# Fitting a minibinder to a Caulobacter TonB domain

A lone tryptophan sits in a loop of our target, a TonB C-terminal domain-containing protein from Caulobacter, with lysine, arginine and several strands nearby. We follow a 69-residue minibinder against this site. Nothing here is measured: structures and outcomes alike are computed predictions.

Target sequence: MLGLAIAAISGACNAAETARAVKPSEWRARPSGDMASRYYPDRAQRMEVGGQAVVDCRIGPEGKLEDCKVLSESPAEYGFGEAAIRLTKFMELAPPSEKDKRKGRMRRIIPVGFAVPRS

Starting binder: MKEALRKFLENLQKRLGISSVVGFDNEAVYAAYYGMAVAAAGLDKPDEDYDIPPEYQKLFEKAVKLYKE

The predicted pose of the binder on its target:
């Protein structure tokens, strides 16, 4: 067990990060309606199905999103989670505050809505 | 995620005339979507630094409730 104790001295224990949902005041850049339509899942578009996804991302020091994963999507099997992940490239949030850093709140929960395109 | 929540969010956007895929500029819609995000994270209360407008507090609460059902 001495080797495990020595390995615990690495920075790994400092990666105990928690998540919080994104507040309205934190948005710096959002996907446009045109961009969101470009990334609308093909099957959902053909079937005229709307939906939602929730993603969990790490927030970088400049407010960019990284290491994103799908927490949920509805309905299933239309690709809304994957589409939401792709849209994160066009999002930018306020950088983490000093309070966030002290509390280890370095992950952001981001809701994404997909409304059926209208003519 | 439950169909009831999906329909709640869709109907809210329709009643408010929101056609954007990402309609985060509307405070009522945001409060509901924020509730979905909070519940998806395993939480049930808003962040202490976000004062949801009182007129939209019920939308937040409904989204959280429907997500957990």

Each mutant is made from, and compared with, the best design so far, called the template. Residues belong to the binder unless marked as the target's.

## Mutant 1: p.Asn11Asp, p.Phe24Ala

Problem: Does this mutant gain or lose predicted affinity compared with the template?

Solution: It loses predicted affinity, so the template stays. Loop residue Phe24 rests against target Pro111, whereas alanine lies by target Trp27 and Arg30. Losing the ring's nonpolar surface may matter, but the accompanying change prevents a firm assignment, although position 11, in helix 1, makes no steady target contact.

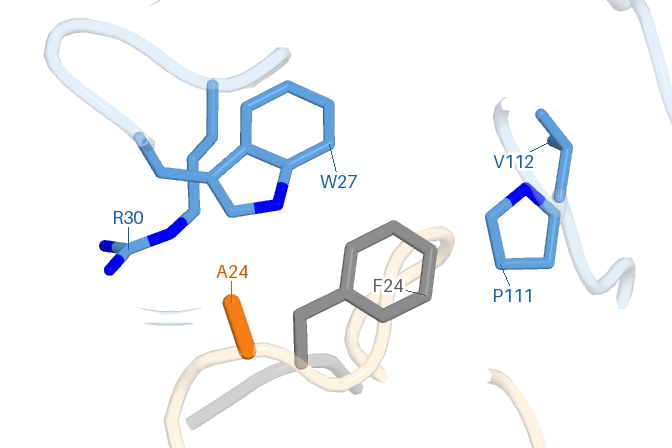
p.Phe24Ala near target Trp27, Arg30 and Pro111, with the old side chain gray, the new one orange and target residues blue. In every panel, a dashed line is a polar contact in that particular model; some don't hold up in repeat predictions, and the text doesn't count them.

## Mutant 2: p.Arg6Ile, p.Glu10Leu, p.Glu48Gln

Problem: What is the expected binding outcome?

Solution: Probably greatly diminished binding. In helix 1, Ile6 keeps arginine's contacts with target Ser74 and Pro75 but misses Gln52, while position 10 remains peripheral. In the loop after helix 2, neutral Gln48 gives up glutamate's salt bridges to target Lys99 and Lys103. Lost reach and lost charge could both contribute.

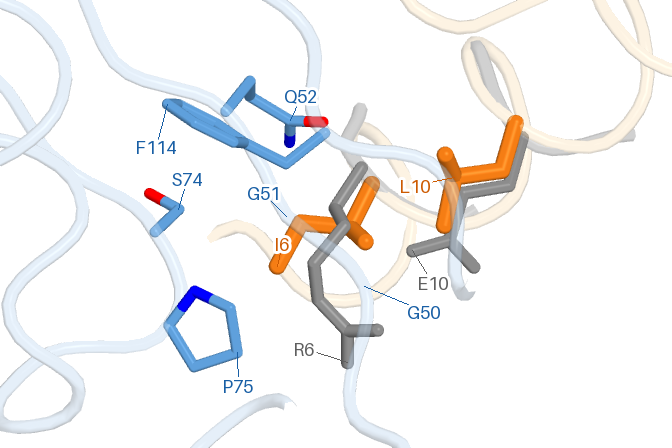
p.Arg6Ile and p.Glu10Leu with target Gly50, Gln52, Ser74 and Pro75.

## Mutant 3: p.Glu10Gln, p.Tyr30Phe, p.Asp47Gly

Problem: How does this mutant bind compared with the template?

Solution: It is predicted to bind far more weakly. Tyr30, in helix 2, hydrogen-bonds to target Trp27 and the backbone of target Val22, and phenylalanine has no hydroxyl for either bond. Gly47 removes the loop's salt bridges to target Lys23 and Arg105. These losses look more important than position 10, which only grazes the target.

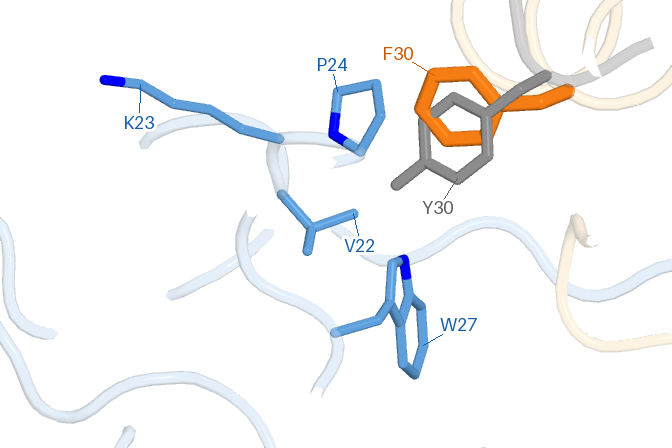
p.Tyr30Phe with target Val22, Lys23, Pro24 and Trp27.

## Mutant 4: p.Ser19Gly, p.Phe24Ala

Problem: Does this mutant gain or lose predicted affinity?

Solution: Neither; predicted affinity is about conserved, and the template stays. Ala24 gives up target Pro111, and loop position 19 still just brushes target Ala115. However, Ser20, Val21 and Val22 gain hydrogen bonds to target Ala115, Gly113 and Arg30, respectively. Flexible glycine may let the loop settle and offset the missing ring.

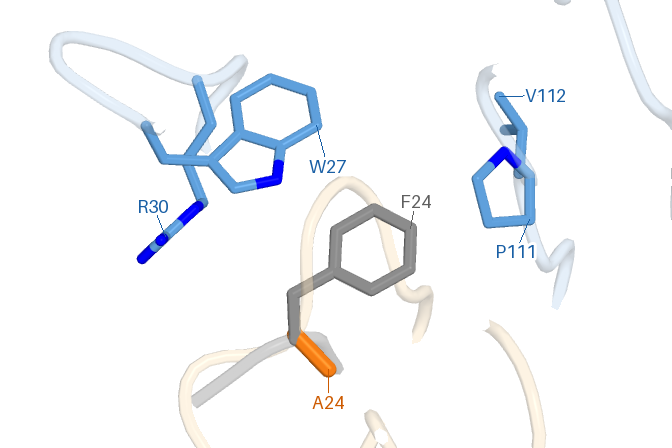
p.Phe24Ala with target Trp27, Arg30, Pro111 and Val112.

## Mutant 5: p.Phe24Ala, p.Lys62Glu

Problem: What binding outcome is expected here?

Solution: Probably diminished binding. Ala24 again leaves target Pro111, and neighboring Asp25 loses its salt bridge to target Arg30, a plausible cost. Position 62, in helix 3, reverses charge but has no steady target contact in either form.

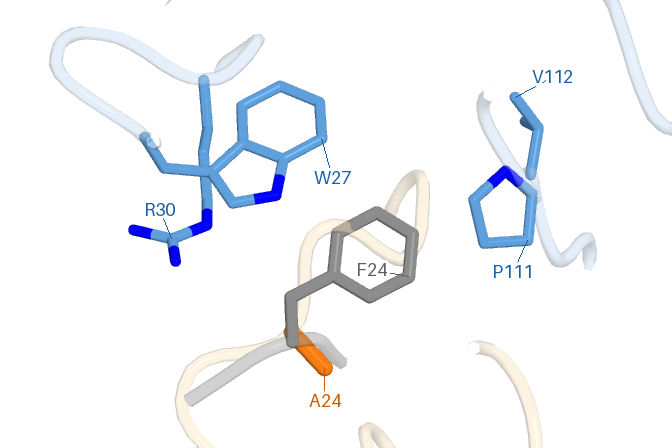
p.Phe24Ala beside target Trp27, Arg30 and Pro111.

## Mutant 6: p.Ala41Met, p.Gln57Lys

Problem: How does this mutant bind relative to the template?

Solution: It is predicted to bind more tightly and becomes the template. Ala41, in helix 2, reaches only target Ile109. Methionine's long, flexible, nonpolar side chain also covers the target strand at Ala19, Arg20 and Ala21. That is the likelier source of the gain, since position 57 in helix 3 stays off the interface, though neither change is tested alone.

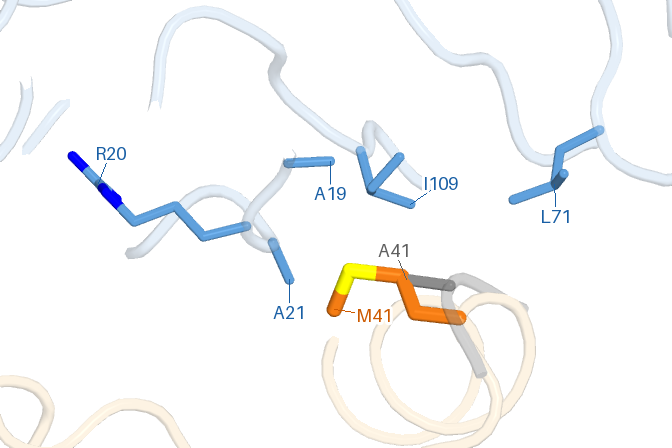
p.Ala41Met with target Ala19, Arg20, Ala21 and Ile109.

## Mutant 7: p.Phe24Ala, p.Glu69Gln

Problem: Is predicted affinity gained or lost?

Solution: Neither; predicted affinity is roughly conserved, and the template stays. In this template Phe24 leans on target Trp27, while alanine only skims target Arg30. Terminal position 69 has no steady target contact. The ring appears dispensable in this setting.

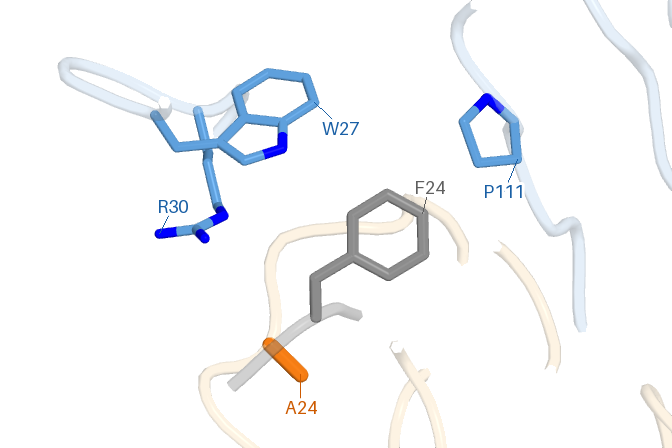
p.Phe24Ala near target Trp27, Arg30 and Pro111.

## Mutant 8: p.Ser19Gly, p.Phe24Ala, p.Lys62Glu

Problem: What is the expected binding outcome?

Solution: Probably improved binding, and all three changes enter the template. Ala24 leaves target Trp27, and Glu62 makes no steady contact. Beside Gly19, Ser20 hydrogen-bonds to the backbone of target Ala115, as in mutant 4, and Tyr34 gains target Lys23. A better-seated loop may explain the gain, but no single change can claim it.

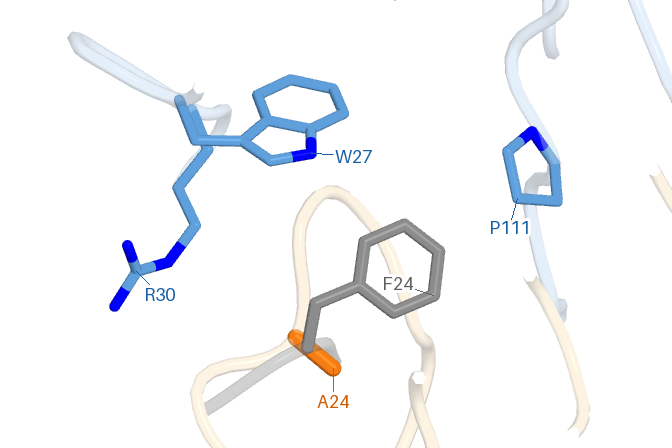
p.Phe24Ala with target Trp27, Arg30 and Pro111.

## Mutant 9: p.Asn11Asp, p.Gly17Lys, p.Ile52Leu

Problem: How does this mutant bind compared with the template?

Solution: It is predicted to bind more weakly. None of these positions holds the target, so direct contacts offer no explanation. Elsewhere, Ser20 loses its hydrogen bond and Tyr33 loses target Val112. The changes at loop positions 17 and 52 may alter the binder's shape.

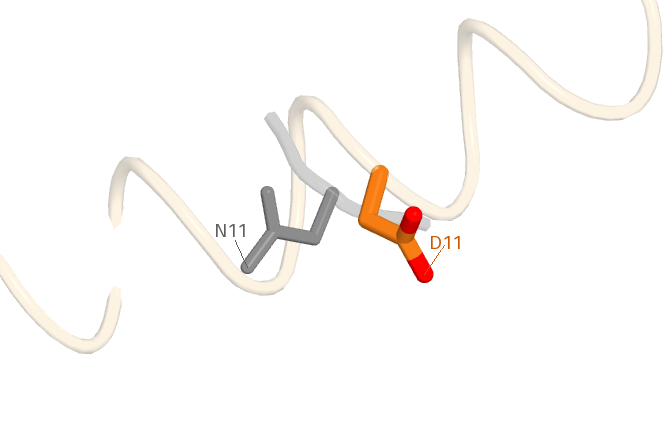
p.Asn11Asp, with no target residue close enough to be drawn.

## Mutant 10: p.Arg6Gln, p.Asp47Lys

Problem: Does this mutant gain or lose predicted affinity?

Solution: It loses a great deal of predicted affinity. Gln6 moves from arginine's place by target Gln52 and Pro75 to target Gly50 and Gly51, hydrogen-bonding to the former's backbone. Lys47 loses aspartate's salt bridges to target Lys23 and Arg105. Those positive residues probably repel it, and the new hydrogen bond evidently does not compensate for the losses.

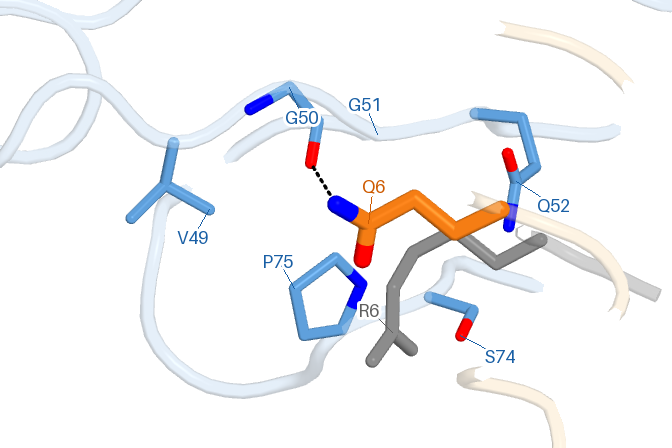
p.Arg6Gln with target Gly50, Gly51, Gln52 and Pro75.

## Mutant 11: p.Gly19Tyr, p.Tyr34Phe

Problem: What binding outcome should we expect?

Solution: Probably sharply diminished binding. Tyr19 presses against target Ala115, but Ser20 loses its hydrogen bond there. In helix 2, Phe34 retains target Ala21 and lets go of target Val22 and Lys23. Both a bulkier loop and a missing hydroxyl may be costly.

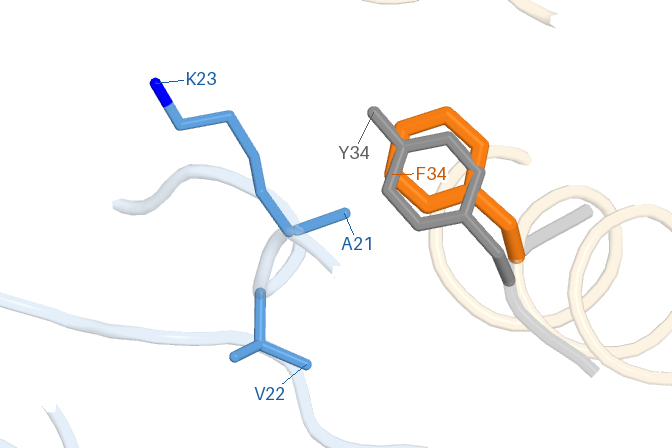
p.Tyr34Phe with target Ala21, Val22 and Lys23.

## Mutant 12: p.Met41Gln, p.Glu48Asp

Problem: How does this mutant bind relative to the template?

Solution: It is predicted to bind much more weakly. Polar Gln41 keeps target Arg20 and Ile109 but drops target Ala19 and Ala21, whose methyl groups presumably suit methionine better. Asp48 preserves the negative charge yet loses the salt bridge to target Lys99, perhaps because it is one carbon shorter.

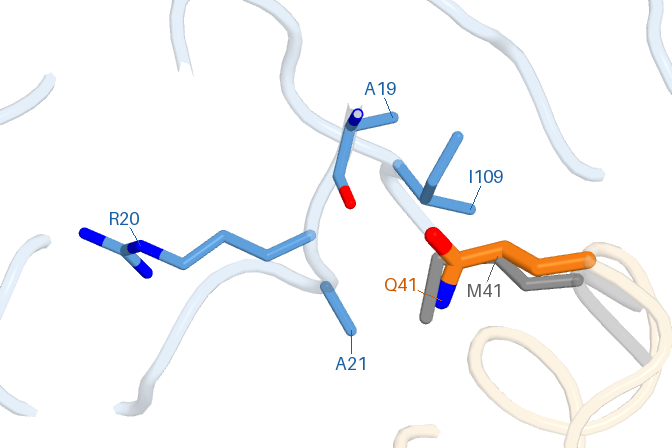
p.Met41Gln with target Ala19, Arg20, Ala21 and Ile109.

## Mutant 13: p.Glu10Thr, p.Gln13Arg, p.Asp25Gly

Problem: Is predicted affinity gained or lost?

Solution: Much predicted affinity is lost. In helix 1, Thr10 withdraws from the target and Arg13 only brushes target residues 113 to 115. Gly25 removes the loop's salt bridge to target Arg30, the clearest direct loss. Leu9 and Tyr33 also slip off target Gln52, suggesting a wider shift.

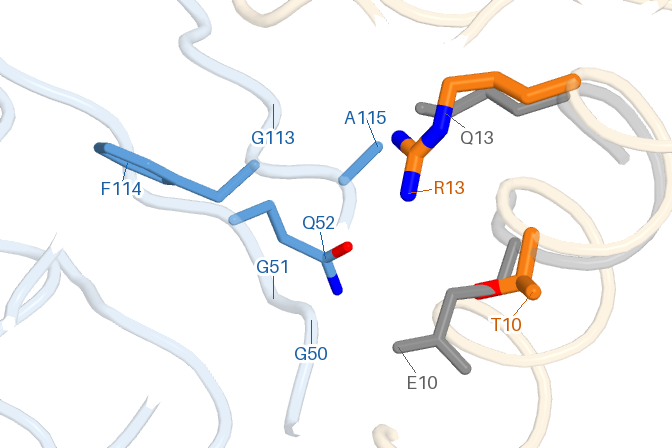
p.Gln13Arg and p.Glu10Thr with target Gln52, Gly113, Phe114 and Ala115.

## Mutant 14: p.Asp47Pro, p.Tyr50Phe

Problem: What is the expected binding outcome?

Solution: Probably greatly diminished binding. Pro47 cannot form salt bridges with target Lys23 and Arg105, and Phe50 leaves tyrosine's seat on target Lys23 and Pro24. Asp49 switches from target Lys99 to Lys23. The whole loop seems to rearrange, possibly because proline restricts its backbone.

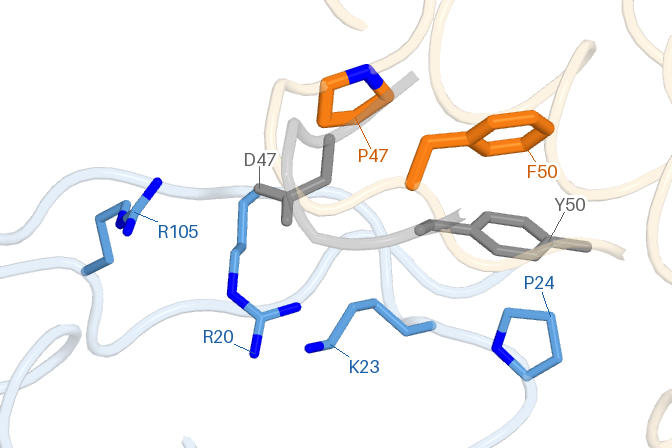
p.Tyr50Phe and p.Asp47Pro with target Lys23, Pro24 and Arg105.

## Mutant 15: p.Arg6Leu, p.Asp25Glu

Problem: How does this mutant bind compared with the template?

Solution: It is predicted to bind more weakly. Leu6 lies against target Gly50, Gly51 and Gln52 but no longer reaches target Pro75. Glu25 still touches target Arg30, without aspartate's salt bridge. As at position 48, the length of the acid seems to matter along with its charge.

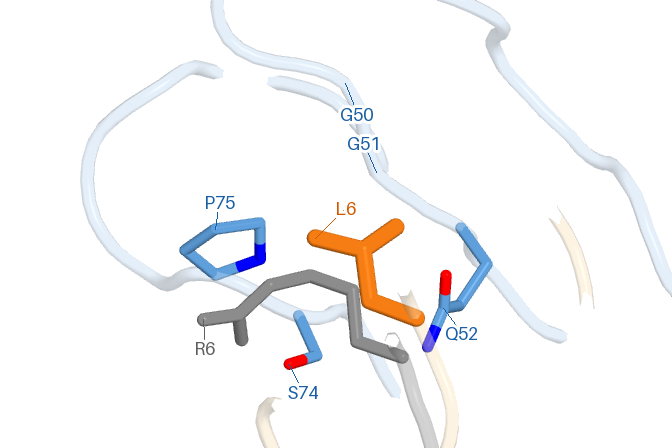
p.Arg6Leu with target Gly50, Gly51, Gln52 and Pro75.

## Mutant 16: p.Ala40Met, p.Met41Asp

Problem: Does this mutant gain or lose predicted affinity?

Solution: It loses predicted affinity heavily, and the model cannot place it reliably, so its contacts are unknown. In the template, helix 2 fits Ala40 against target Val54 and Leu71. Methionine may crowd that spot, while Asp41 would put a charge on the largely nonpolar patch that Met41 covers.

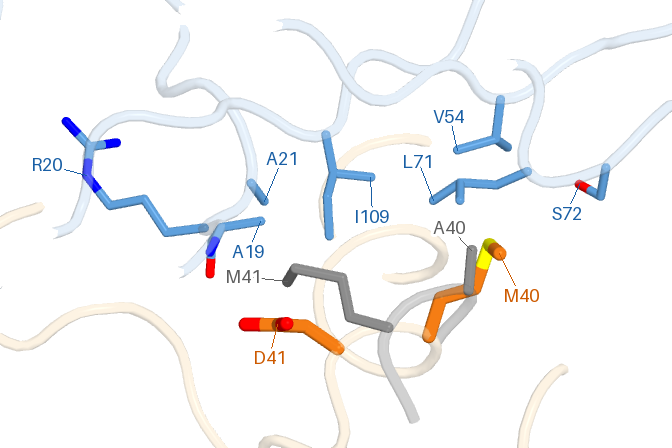
p.Met41Asp and p.Ala40Met with target Ala21, Val54, Leu71 and Ile109.

## Mutant 17: p.Asn11Asp, p.Val29Ala

Problem: What binding outcome is expected here?

Solution: Probably improved binding, and this mutant becomes the template. Neither position steadily touches the target, although Ala24 gains target Trp27 and Tyr34 loses target Lys23. The contacts do not explain the gain well. Alanine favors helices more than valine does and may steady helix 2, while p.Asn11Asp also occurs in two unsuccessful mutants.

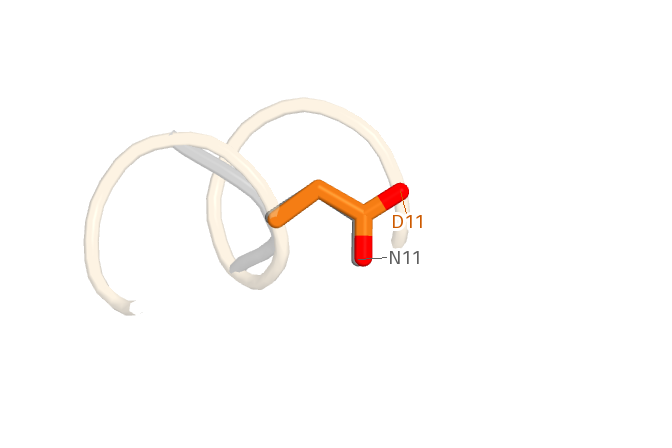
p.Asn11Asp, with no target residue near enough to appear.

## Mutant 18: p.Gly23Asp, p.Tyr33Phe

Problem: How does this mutant bind relative to the template?

Solution: It is predicted to bind more weakly. Loop residue Gly23 skims target Trp27 and Arg30, whereas aspartate makes no steady contact despite the nearby positive charge. In helix 2, Phe33 keeps target Pro111 and Gly113 but loses target Gln52 and Val112. The hydroxyl may extend the ring's useful reach.

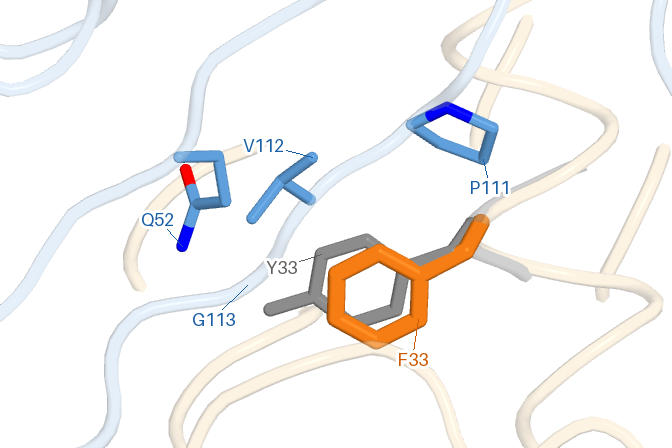
p.Tyr33Phe with target Gln52, Pro111, Val112 and Gly113.

## Mutant 19: p.Met36Phe, p.Tyr50Phe

Problem: Is predicted affinity gained or lost?

Solution: Predicted affinity falls steeply, and the template stays. In helix 2, Phe36 keeps target Gln52 and Val54 but trades target Pro111 for Ala53. Phe50 preserves tyrosine's contacts this time, while Asp25 loses its salt bridge and Tyr30 loses target Pro111. A rigid ring at position 36 may displace the helix, though p.Tyr50Phe could also contribute.

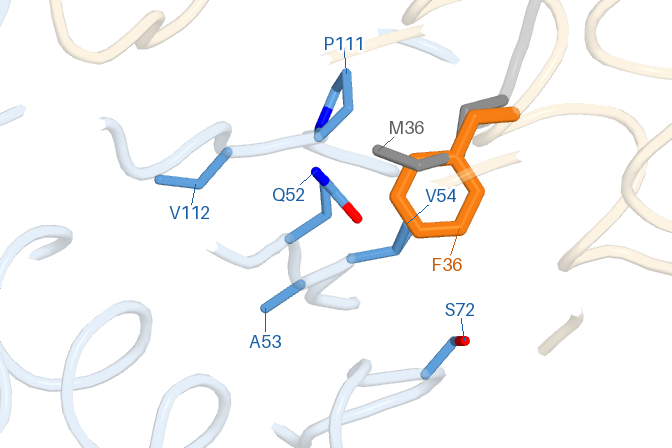
p.Met36Phe with target Gln52, Ala53, Val54 and Pro111.

## The resulting design

Mutant 17 is the best overall. It is predicted to bind far better than the starting design, with a confidently modelled interface. It carries p.Asn11Asp, p.Ser19Gly, p.Phe24Ala, p.Val29Ala, p.Ala41Met, p.Gln57Lys and p.Lys62Glu.

Final binder: MKEALRKFLEDLQKRLGIGSVVGADNEAAYAAYYGMAVAAMGLDKPDEDYDIPPEYKKLFEEAVKLYKE

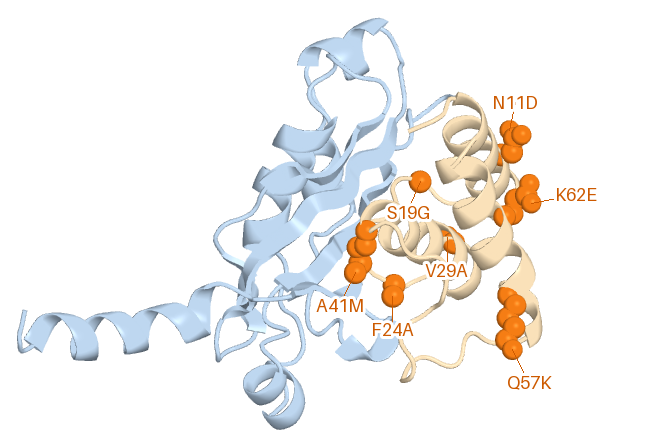
The whole final complex, with the target pale blue, the binder pale orange and side chains that differ from the start as orange spheres.

## What this target wants

Every mutant combines changes, so these preferences are inferences. The predictions favor helix 2 as the center of the interface. Tyr30 supplies hydrogen bonds to target Val22 and Trp27, and Tyr33 and Tyr34 spread across the neighboring strands. Flexible, nonpolar methionines suit positions 36 and 41, with a small alanine at 40.

Around this center, the predictions favor Arg6 reaching target Gln52, Ser74 and Pro75, and Tyr50 against target Lys23 and Pro24. Glycine at 19 accompanies hydrogen bonds from Ser20 and Val21 to the target backbone, and position 24 needs no ring. Acids of matching length suit the target's positive residues: Asp25 for target Arg30 and Glu48 for target Lys99. Asp47 is also worth keeping, since every mutant replacing it fares far worse, although its salt bridges are not among the final design's steady contacts.

The predictions argue against removing or resizing those acids, shortening Arg6, swapping interface tyrosines for phenylalanine, adding bulk at 19, 36 or 40, and placing a polar or charged side chain at 41.